Tuning a minibinder against an HxlR-type helix-turn-helix protein

The target is an HTH hxlR-type domain-containing protein from the candidate phyla of bacteria, and its sequence, which may cover just one domain, is: MPKHYGQPCPVAKSLELVGERWTLLVVRDLLAGPRRFQDLQTSLPGIAPNILSERIKRMEEHGLVAPRLYSDHPPRAEYALTDKGRELGLVVGALAQWGAHHVYPQHALVHEDCGHAVKLVYFCPECSRRVRGEGVKLARAPRRRRARQPSRSSATVTKS

The starting design is a 64-residue minibinder with three helices: QYFGFGASLVLAELEPYMTDADRRELARIKREYRAAPGDPAARRRLYDELNRLMNRAHRRMNAQ

Predicted complex (target, then binder):
């Protein structure tokens, strides 16, 4: 399966993992919680079973989805997003925001508590404020220094 | 949990296909889920109820 755009770009690299037809819709449906294969077929009408199976297998290979047994006798499995896979919720939310504005205006993202429209914004934690998109650029990441300290795990990453 | 946001993405598509009984059931499920943060078994049962509700609404949508 072609998976390489050959671009040194996080967007292109992400699409190599999630850019095939159906993949982000499977993520959307799993964001609600674990689902069986047949549940996904019901929520994604028109997907061929071999395509759904292939998408799930690829997401497992990339650490986005994991099977979970929910019955031992007979053994039955459901699929759930991993923590890595759940981080794609922001991607799905961004697609929903863009889609609601440009393609399908029958829905909007709203804050459940107050009912008003919300939107995704960039937030700079150092400045403690949101920044406009034109004030955000993609830059090279700082190179990690070798032999500085034992690598800090990402244990301080916020829990999703 | 992702229940609120993740479920709202799926439920937005399904809203026209929910009955009044489905809407009441959804409200009860959400309320009880929020009230049981230390009860994984109850939260799993509530998710199973949500999943069945979503599947019913999807079947109505797909019957076009």
């Amino acid at each position: 399966m072609p998976k390489h755009y050959g671009q040194p770009c996080p967007v292109a690299k992400s699409l190599e993992l999630v850019g095939e037809r159906w993949t982000l819709l499977v993520v959307r449906d799993l964001l609600a919680g674990p689902r069986r294969f047949q549940d996904l077929q019901t929520s994604l009408p028109g997907i061929a079973p071999n395509i759904l199976s292939e998408r799930i297998k690829r997401m497992e290979e990339h650490g986005l989805v994991a099977p979970r047994l929910y019955s031992d006798h007979p053994p039955r499995a459901e699929y759930a997003l991993t923590d890595k896979g759940r981080e794609l919720g922001l991607v799905v939310g961004a697609l929903a925001q863009w889609g609601a504005h440009h393609v399908y205006p029958q829905h909007a993202l709203v804050h459940e508590d107050c009912g008003h429209a919300v939107k995704l914004v960039y937030f700079c934690p150092e400045c403690s404020r949101r920044v406009r998109g034109e004030g955000v650029k993609l830059a090279r990441a700082p190179r990690r220094r070798r032999a500085r300290q034992p690598s800090r795990s990402s244990a301080t990453v916020t829990k999703s | 949990q992702y229940f609120g946001f993740g479920a709202s993405l799926v439920l937005a598509e399904l809203e026209p296909y929910m009955t009044d009984a489905d809407r009441r059931e959804l409200a009860r499920i959400k309320r009880e889920y929020r009230a049981a943060p230390g009860d994984p078994a109850a939260r799993r049962r509530l998710y199973d109820e949500l999943n069945r509700l979503m599947n019913r609404a999807h079947r109505r949508m797909n019957a076009q």

The site includes a helical stretch of the target carrying Arg28, Asp29 and Ala32, the loop from Gly33 to Arg35, and then Asp39, Thr42, Ser43 and Pro45. Arg68, Tyr70 and Glu78 lie on strands, Gly89 to Ala96 on another helix, and His107, Leu109 and Glu112 on a later loop. All structures and changes in binding described here are computed, and none has been confirmed by measurement.

Each step edits the best design so far, called the reference, and is compared with it. Edited residues always belong to the binder.

The first step puts isoleucine in place of Tyr47, on the third helix. The predicted effect on affinity is detrimental. The tyrosine lies against the target's Ala32, Gly33 and Pro34 and hydrogen bonds to the backbone of the latter two. With isoleucine, the binder cannot be placed reliably on the target. A shorter, branched side chain offers neither a flat ring nor a hydrogen bond donor, and this loop may need both.

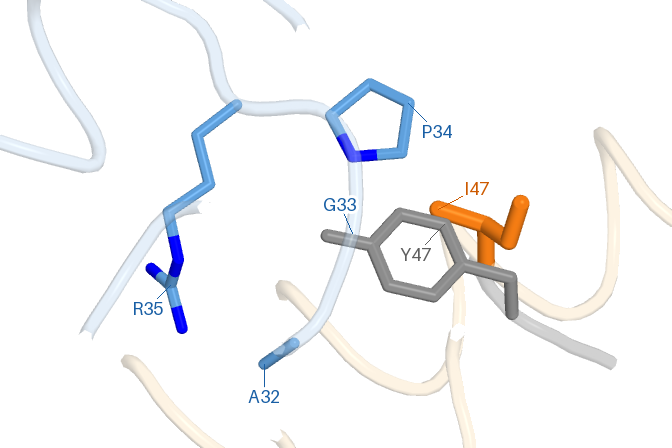
Isoleucine in place of Tyr47 beside the target's Ala32, Gly33, Pro34 and Arg35, with the old side chain gray, the new one orange and target residues blue. Dashes in these pictures mark polar contacts in a single prediction; the text goes by what most predictions agree on, which may be fewer bonds.

Next come isoleucine in place of Ala7, on the first helix, and arginine in place of Tyr47. This variant is predicted to bind less tightly than the reference. Both original residues touch the target's Ala32, and after the edits the binding geometry is uncertain. Arginine can donate hydrogen bonds, but it has no aromatic ring and brings positive charge near the target's Arg35. Isoleucine could also crowd Ala32, so either edit may be responsible.

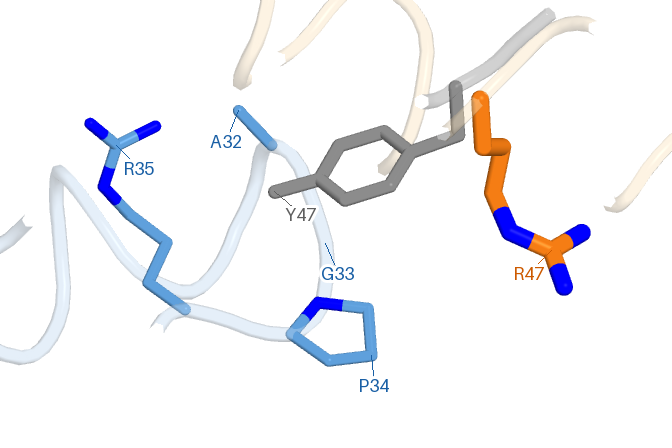
Arginine in place of Tyr47, with the target's Ala32, Gly33, Pro34 and Arg35.

With tyrosine in place of Met54, on the third helix, the modelled effect on binding is strongly negative. The methionine only grazes the target's Ala32 and Arg35, and the variant has no dependable bound arrangement. One reading is that the space here accepts a slim, flexible chain but not a rigid ring. A light contact need not mean there is room to fill.

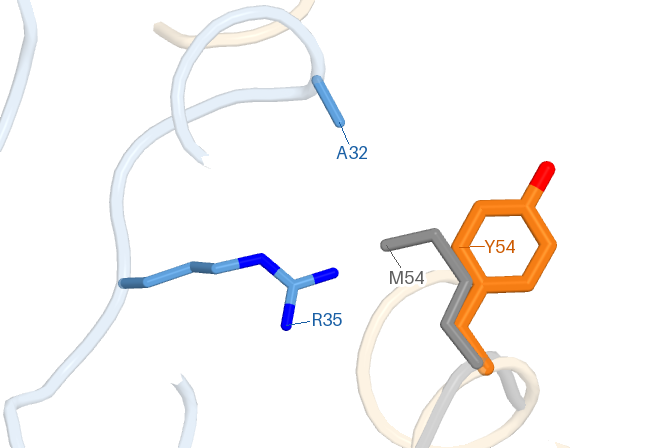
Tyrosine in place of Met54 near the target's Ala32 and Arg35, with the variant laid onto the earlier design's pose.

The following step combines methionine in place of Glu13, on the first helix, with glutamine in place of Met54. Against the target, it is predicted to perform better than the reference. Position 13 trades a salt bridge with the target's Arg28 for nonpolar contact with the same residue, whose long aliphatic stem can suit a methionine. Gln54 only brushes the target's Arg35, but the binder's Asn51 and Asn55 both gain hydrogen bonds to that arginine.

There are losses too: the binder's Lys30 gives up its salt bridge with the target's Glu112, and Tyr47 comes away from Ala32. A more polar setting for Arg35 may outweigh them, though the two edits cannot be judged separately. Both are carried forward.

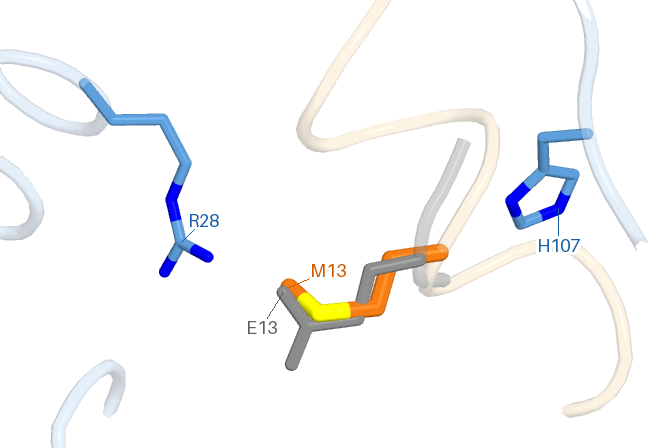
Methionine in place of Glu13, with the target's Arg28 and His107.

Tryptophan in place of Tyr47 and arginine in place of Met61, applied together, yield what is expected to be a tighter binder. The tyrosine covers the target's Gly33 and Pro34, whereas the broader indole extends from Ala32 to Arg35 and still hydrogen bonds to the Pro34 backbone. Further along the third helix, Met61 has no lasting contact, while arginine reaches the backbone of the target's Ser43.

The binder's Phe3 also gains a backbone hydrogen bond with the target's Ala32, and its His58 settles against Thr42, although Asn55 lets go of Arg35. The result fits the idea that position 47 suits an aromatic donor, but Arg61 may share the credit. This variant becomes the reference.

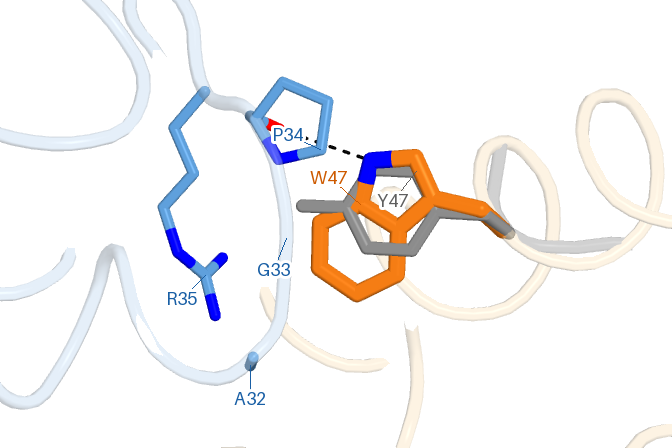
Tryptophan in place of Tyr47, with the target's Ala32, Gly33, Pro34 and Arg35.

Then come glutamate in place of Phe5, on the first helix, and histidine in place of Asn62, at the end of the third. The computed effect on affinity is severely detrimental. Phe5 rests on the target's Gly93 and Leu109, and glutamate keeps neither contact. His62 does what the asparagine did, hydrogen bonding to the target's Thr42 backbone and lying against Pro45.

Elsewhere, the binder's Trp47 loses touch with the target's Arg35 and its Arg44 nears the like-charged Arg36, while Asn55 gains contacts with Arg35 and Thr42. Suspicion falls mainly on the glutamate, since a charge is a poor substitute for a ring on a nonpolar patch, but this step does not isolate it.

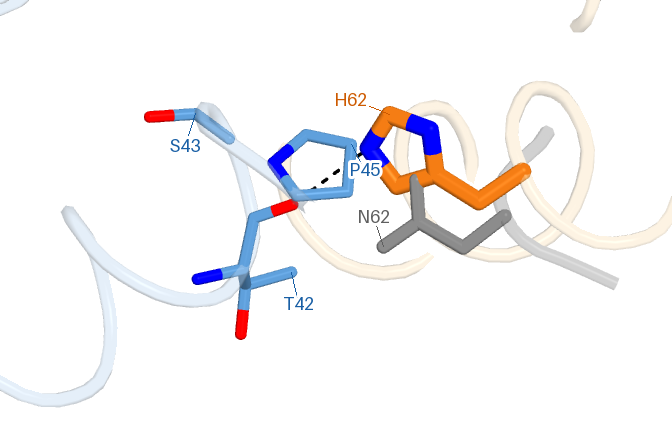
Histidine in place of Asn62, with the target's Thr42, Ser43 and Pro45.

The variant with tyrosine in place of Met13 is predicted to bind less tightly than the reference. In the current model, methionine makes only glancing contact with the target's Arg28 and His107, and tyrosine makes none that persists. A flexible chain may fit this spot more easily than a ring, though such faint contacts explain little.

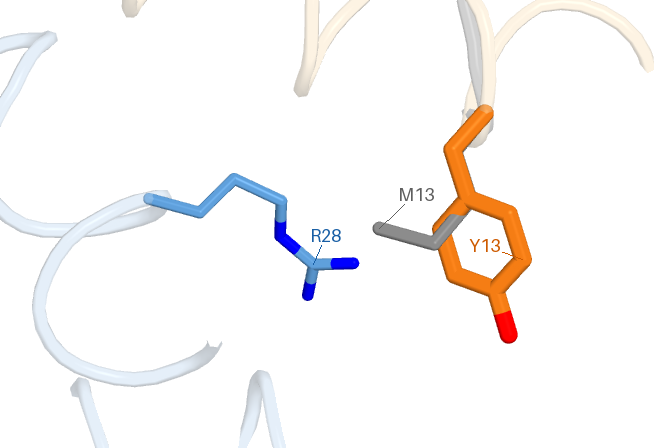
Tyrosine in place of Met13, with the target's Arg28.

The predicted effect of isoleucine in place of Val10, on the first helix, is positive. Both side chains sit against the target's Asp29, so there is no new partner to explain the gain. Isoleucine keeps the branched, nonpolar character and adds one carbon, which plausibly fills the space more snugly. The edit is kept.

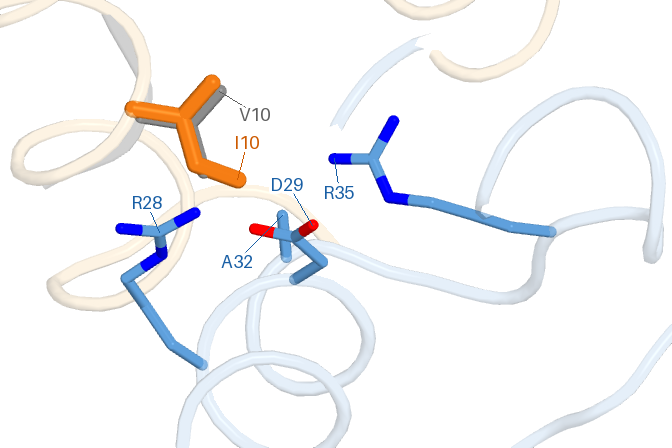
Isoleucine in place of Val10, with the target's Arg28, Asp29, Ala32 and Arg35.

With asparagine in place of Phe5 and threonine in place of Ile10, the binder is modelled to perform far worse than the reference. Here Phe5 covers the target's Val92, Gly93 and Leu109, and Ile10 meets Asp29. Once both are smaller and polar, no trustworthy complex emerges. The first helix probably depends on this nonpolar surface, though the share of each edit is unknown.

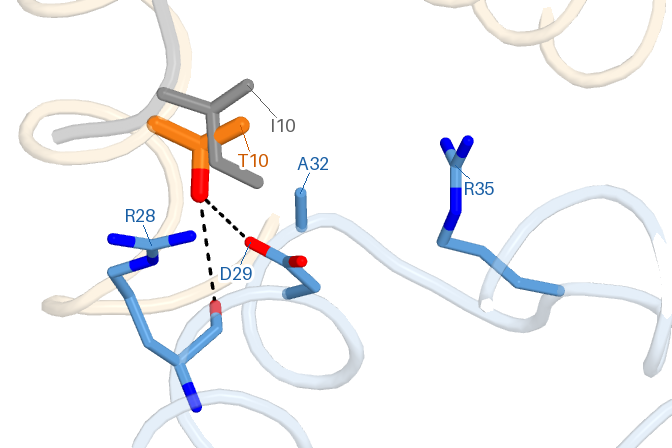
Threonine in place of Ile10, with the target's Arg28, Asp29, Ala32 and Arg35.

Leucine in place of Ala12, on the first helix, together with tyrosine in place of Arg44, on the third, yields a looser predicted binder. Leucine touches the target's His107 just as alanine does. Arg44 forms a salt bridge with the target's Glu78 while sitting near the like-charged Arg68. Tyrosine removes that repulsion, and it hydrogen bonds to Glu78 and leans on it. The binder's Asp48 even gains a salt bridge with the target's Arg36.

These contacts do not clearly account for the decline. The ion pair with Glu78 may be worth more than its replacements, or leucine may be too bulky beside His107.

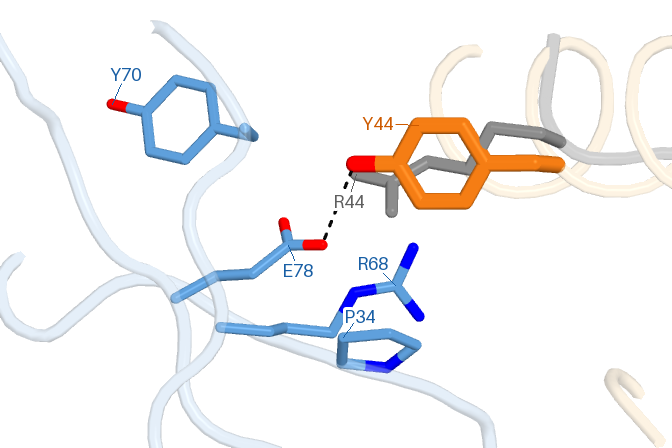
Tyrosine in place of Arg44, with the target's Pro34, Arg68, Tyr70 and Glu78.

For glutamine in place of Glu49, on the third helix, no appreciable effect on affinity is expected. Neither side chain engages the target in a sustained way, so removing the charge seems to matter little. The reference keeps its glutamate.

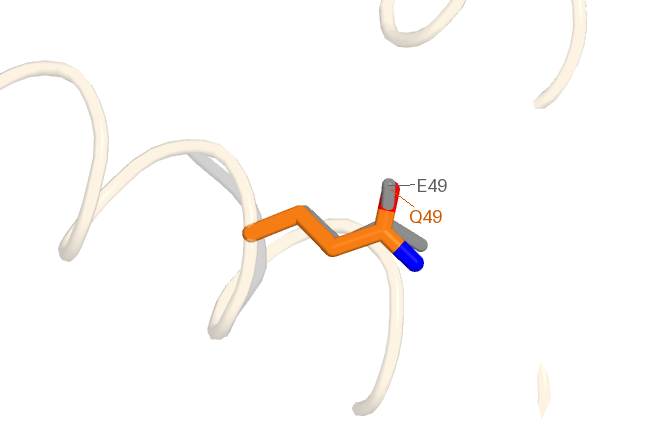
Glutamine in place of Glu49, with no target residue close enough to be drawn.

The variant with threonine in place of Ala7 and lysine in place of Arg59 is predicted to bind more tightly than the reference. Threonine only skims the target's Ala32, as alanine does. On the third helix, lysine lies properly against the target's Thr42, which arginine merely brushes. The binder's Lys30 regains its salt bridge with the target's Glu112, while its Tyr2 loses contact with Pro34. The slimmer lysine may nestle better while keeping the charge, but neither edit is tested alone. Both pass into the reference.

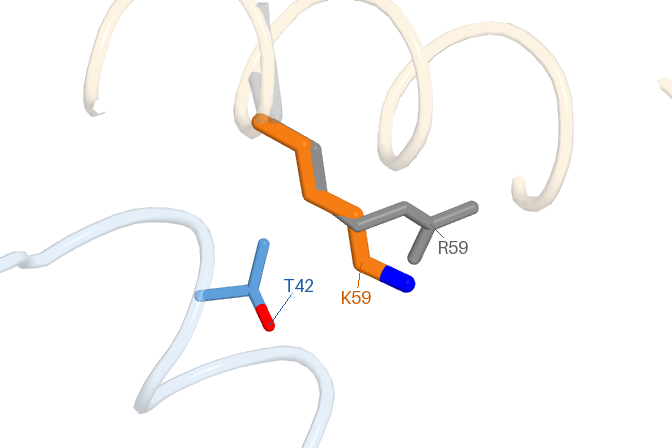
Lysine in place of Arg59, with the target's Thr42.

The modelled effect of phenylalanine in place of Tyr2 and lysine in place of Arg34 is negative. Tyr2, in the binder's opening loop, rests on the target's Gly33, and Arg34, on the second helix, forms a salt bridge with the target's Glu112. Neither replacement holds its contact. Both edits look conservative, but the hydroxyl may help position the ring, and lysine lacks arginine's reach and forked head.

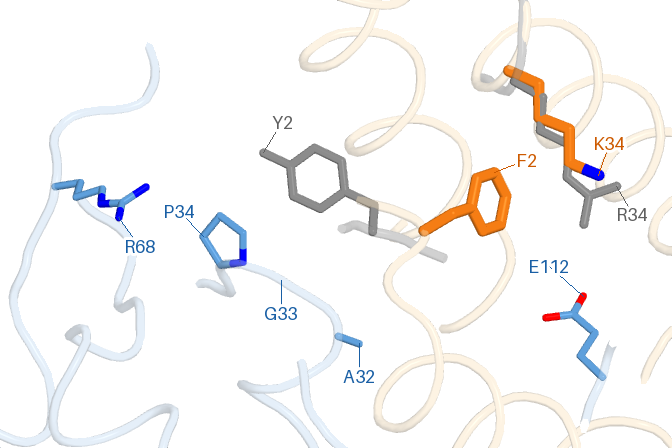
Phenylalanine in place of Tyr2 and lysine in place of Arg34, with the target's Ala32, Gly33, Pro34, Arg68 and Glu112.

With glycine in place of Ala12, the binder is predicted to perform far worse than the reference. Alanine sits against the target's His107, whereas glycine offers it only a backbone hydrogen bond. The binder's Phe5 loses the target's Leu109, and its Arg34 loses Glu112. Tyr2 shifts from the target's Gly33 to Pro34 and Met13 closes on Arg28, evidently without compensating. Glycine removes a methyl group and tends to destabilize helices, so it may unsettle the way the whole first helix sits.

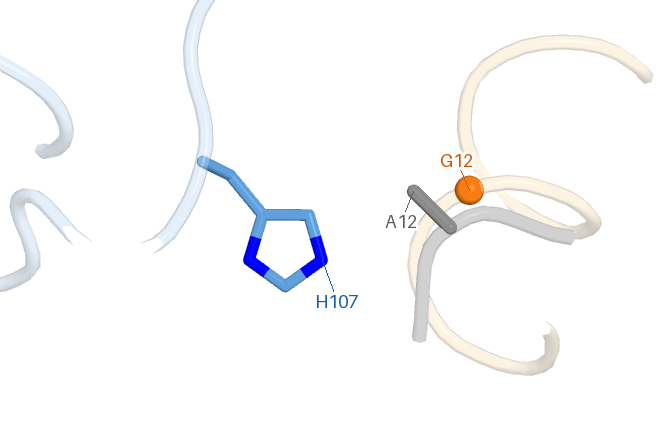
Glycine in place of Ala12, with the target's His107.

Leucine in place of Phe5, combined with leucine in place of Arg61, yields a binder expected to be looser. Leu5 is nonpolar, yet it only grazes the target's Gly89, Gly93 and Leu109, where phenylalanine lies firmly on the latter two. Glycine leaves a helix surface open, which probably suits a flat ring. Leu61 cannot make arginine's hydrogen bond to the target's Ser43 backbone, and the binder's His58 slips off Thr42. Either end of the interface could account for the loss.

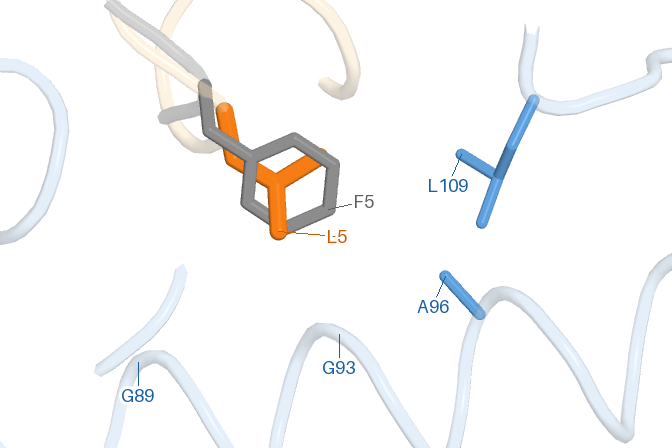
Leucine in place of Phe5, with the target's Gly89, Gly93, Ala96 and Leu109.

Another step puts leucine in place of Tyr2 and leucine in place of Gln54. The predicted effect on affinity is detrimental. Position 2 exchanges its hold on the target's Gly33 for a faint touch on Ala32. In this reference, Gln54 hydrogen bonds to the target's Arg35, which leucine can only brush. That fits a preference for a slim, polar side chain at position 54, although losing the tyrosine may matter as well.

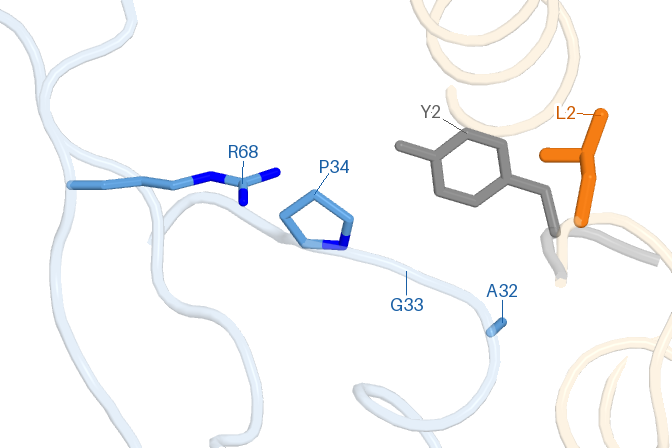
Leucine in place of Tyr2, with the target's Ala32, Gly33, Pro34 and Arg68.

The best design overall carries Thr7, Ile10, Met13, Trp47, Gln54, Lys59 and Arg61. It is predicted to bind far better than the start, with a confidently modelled interface, and its sequence is: QYFGFGTSLILAMLEPYMTDADRRELARIKREYRAAPGDPAARRRLWDELNRLQNRAHKRRNAQ

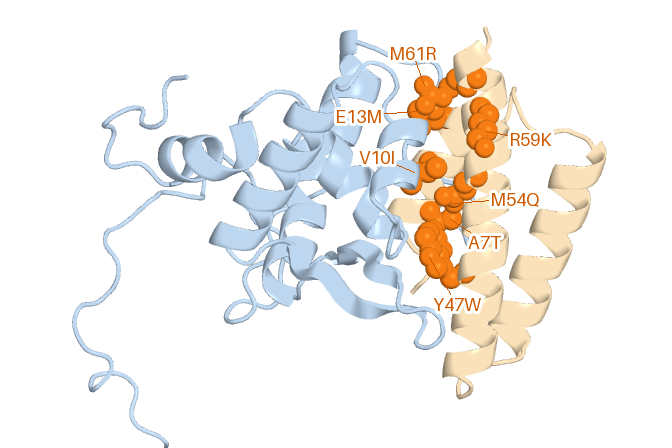
The whole final complex, with the target pale blue, the binder pale orange and the side chains that differ from the start as orange spheres.

Many edits came in pairs, so most preferences are inferences. On the binder's third helix, the predictions favor an aromatic hydrogen bond donor at position 47, with tryptophan covering the target's Ala32 to Arg35. Beside it, they favor amides at 51, 54 and 55 to meet the target's Arg35 and Asp39. Toward the helix end, His58, Lys59, Arg61 and Asn62 engage the target's Thr42, Ser43 and Pro45 through close contact and hydrogen bonds to its backbone.

On the first helix, they favor phenylalanine at 5 over the target's Gly93 and Leu109, isoleucine at 10 against Asp29, alanine at 12 against His107, and flexible methionine at 13 near Arg28. They also favor keeping the binder's Tyr2 by the target's Gly33, its Lys30 and Arg34 opposite Glu112, and its Arg44 opposite Glu78.

The predictions argue most directly against glycine at 12, tyrosine at 13 or 54, and isoleucine at 47. Polar residues at 5 and 10, and replacements for Tyr2, appear only in poorer designs. This target seems to want rings on its open glycine surfaces, slim side chains where space is short, and polar partners for its exposed charges and backbone.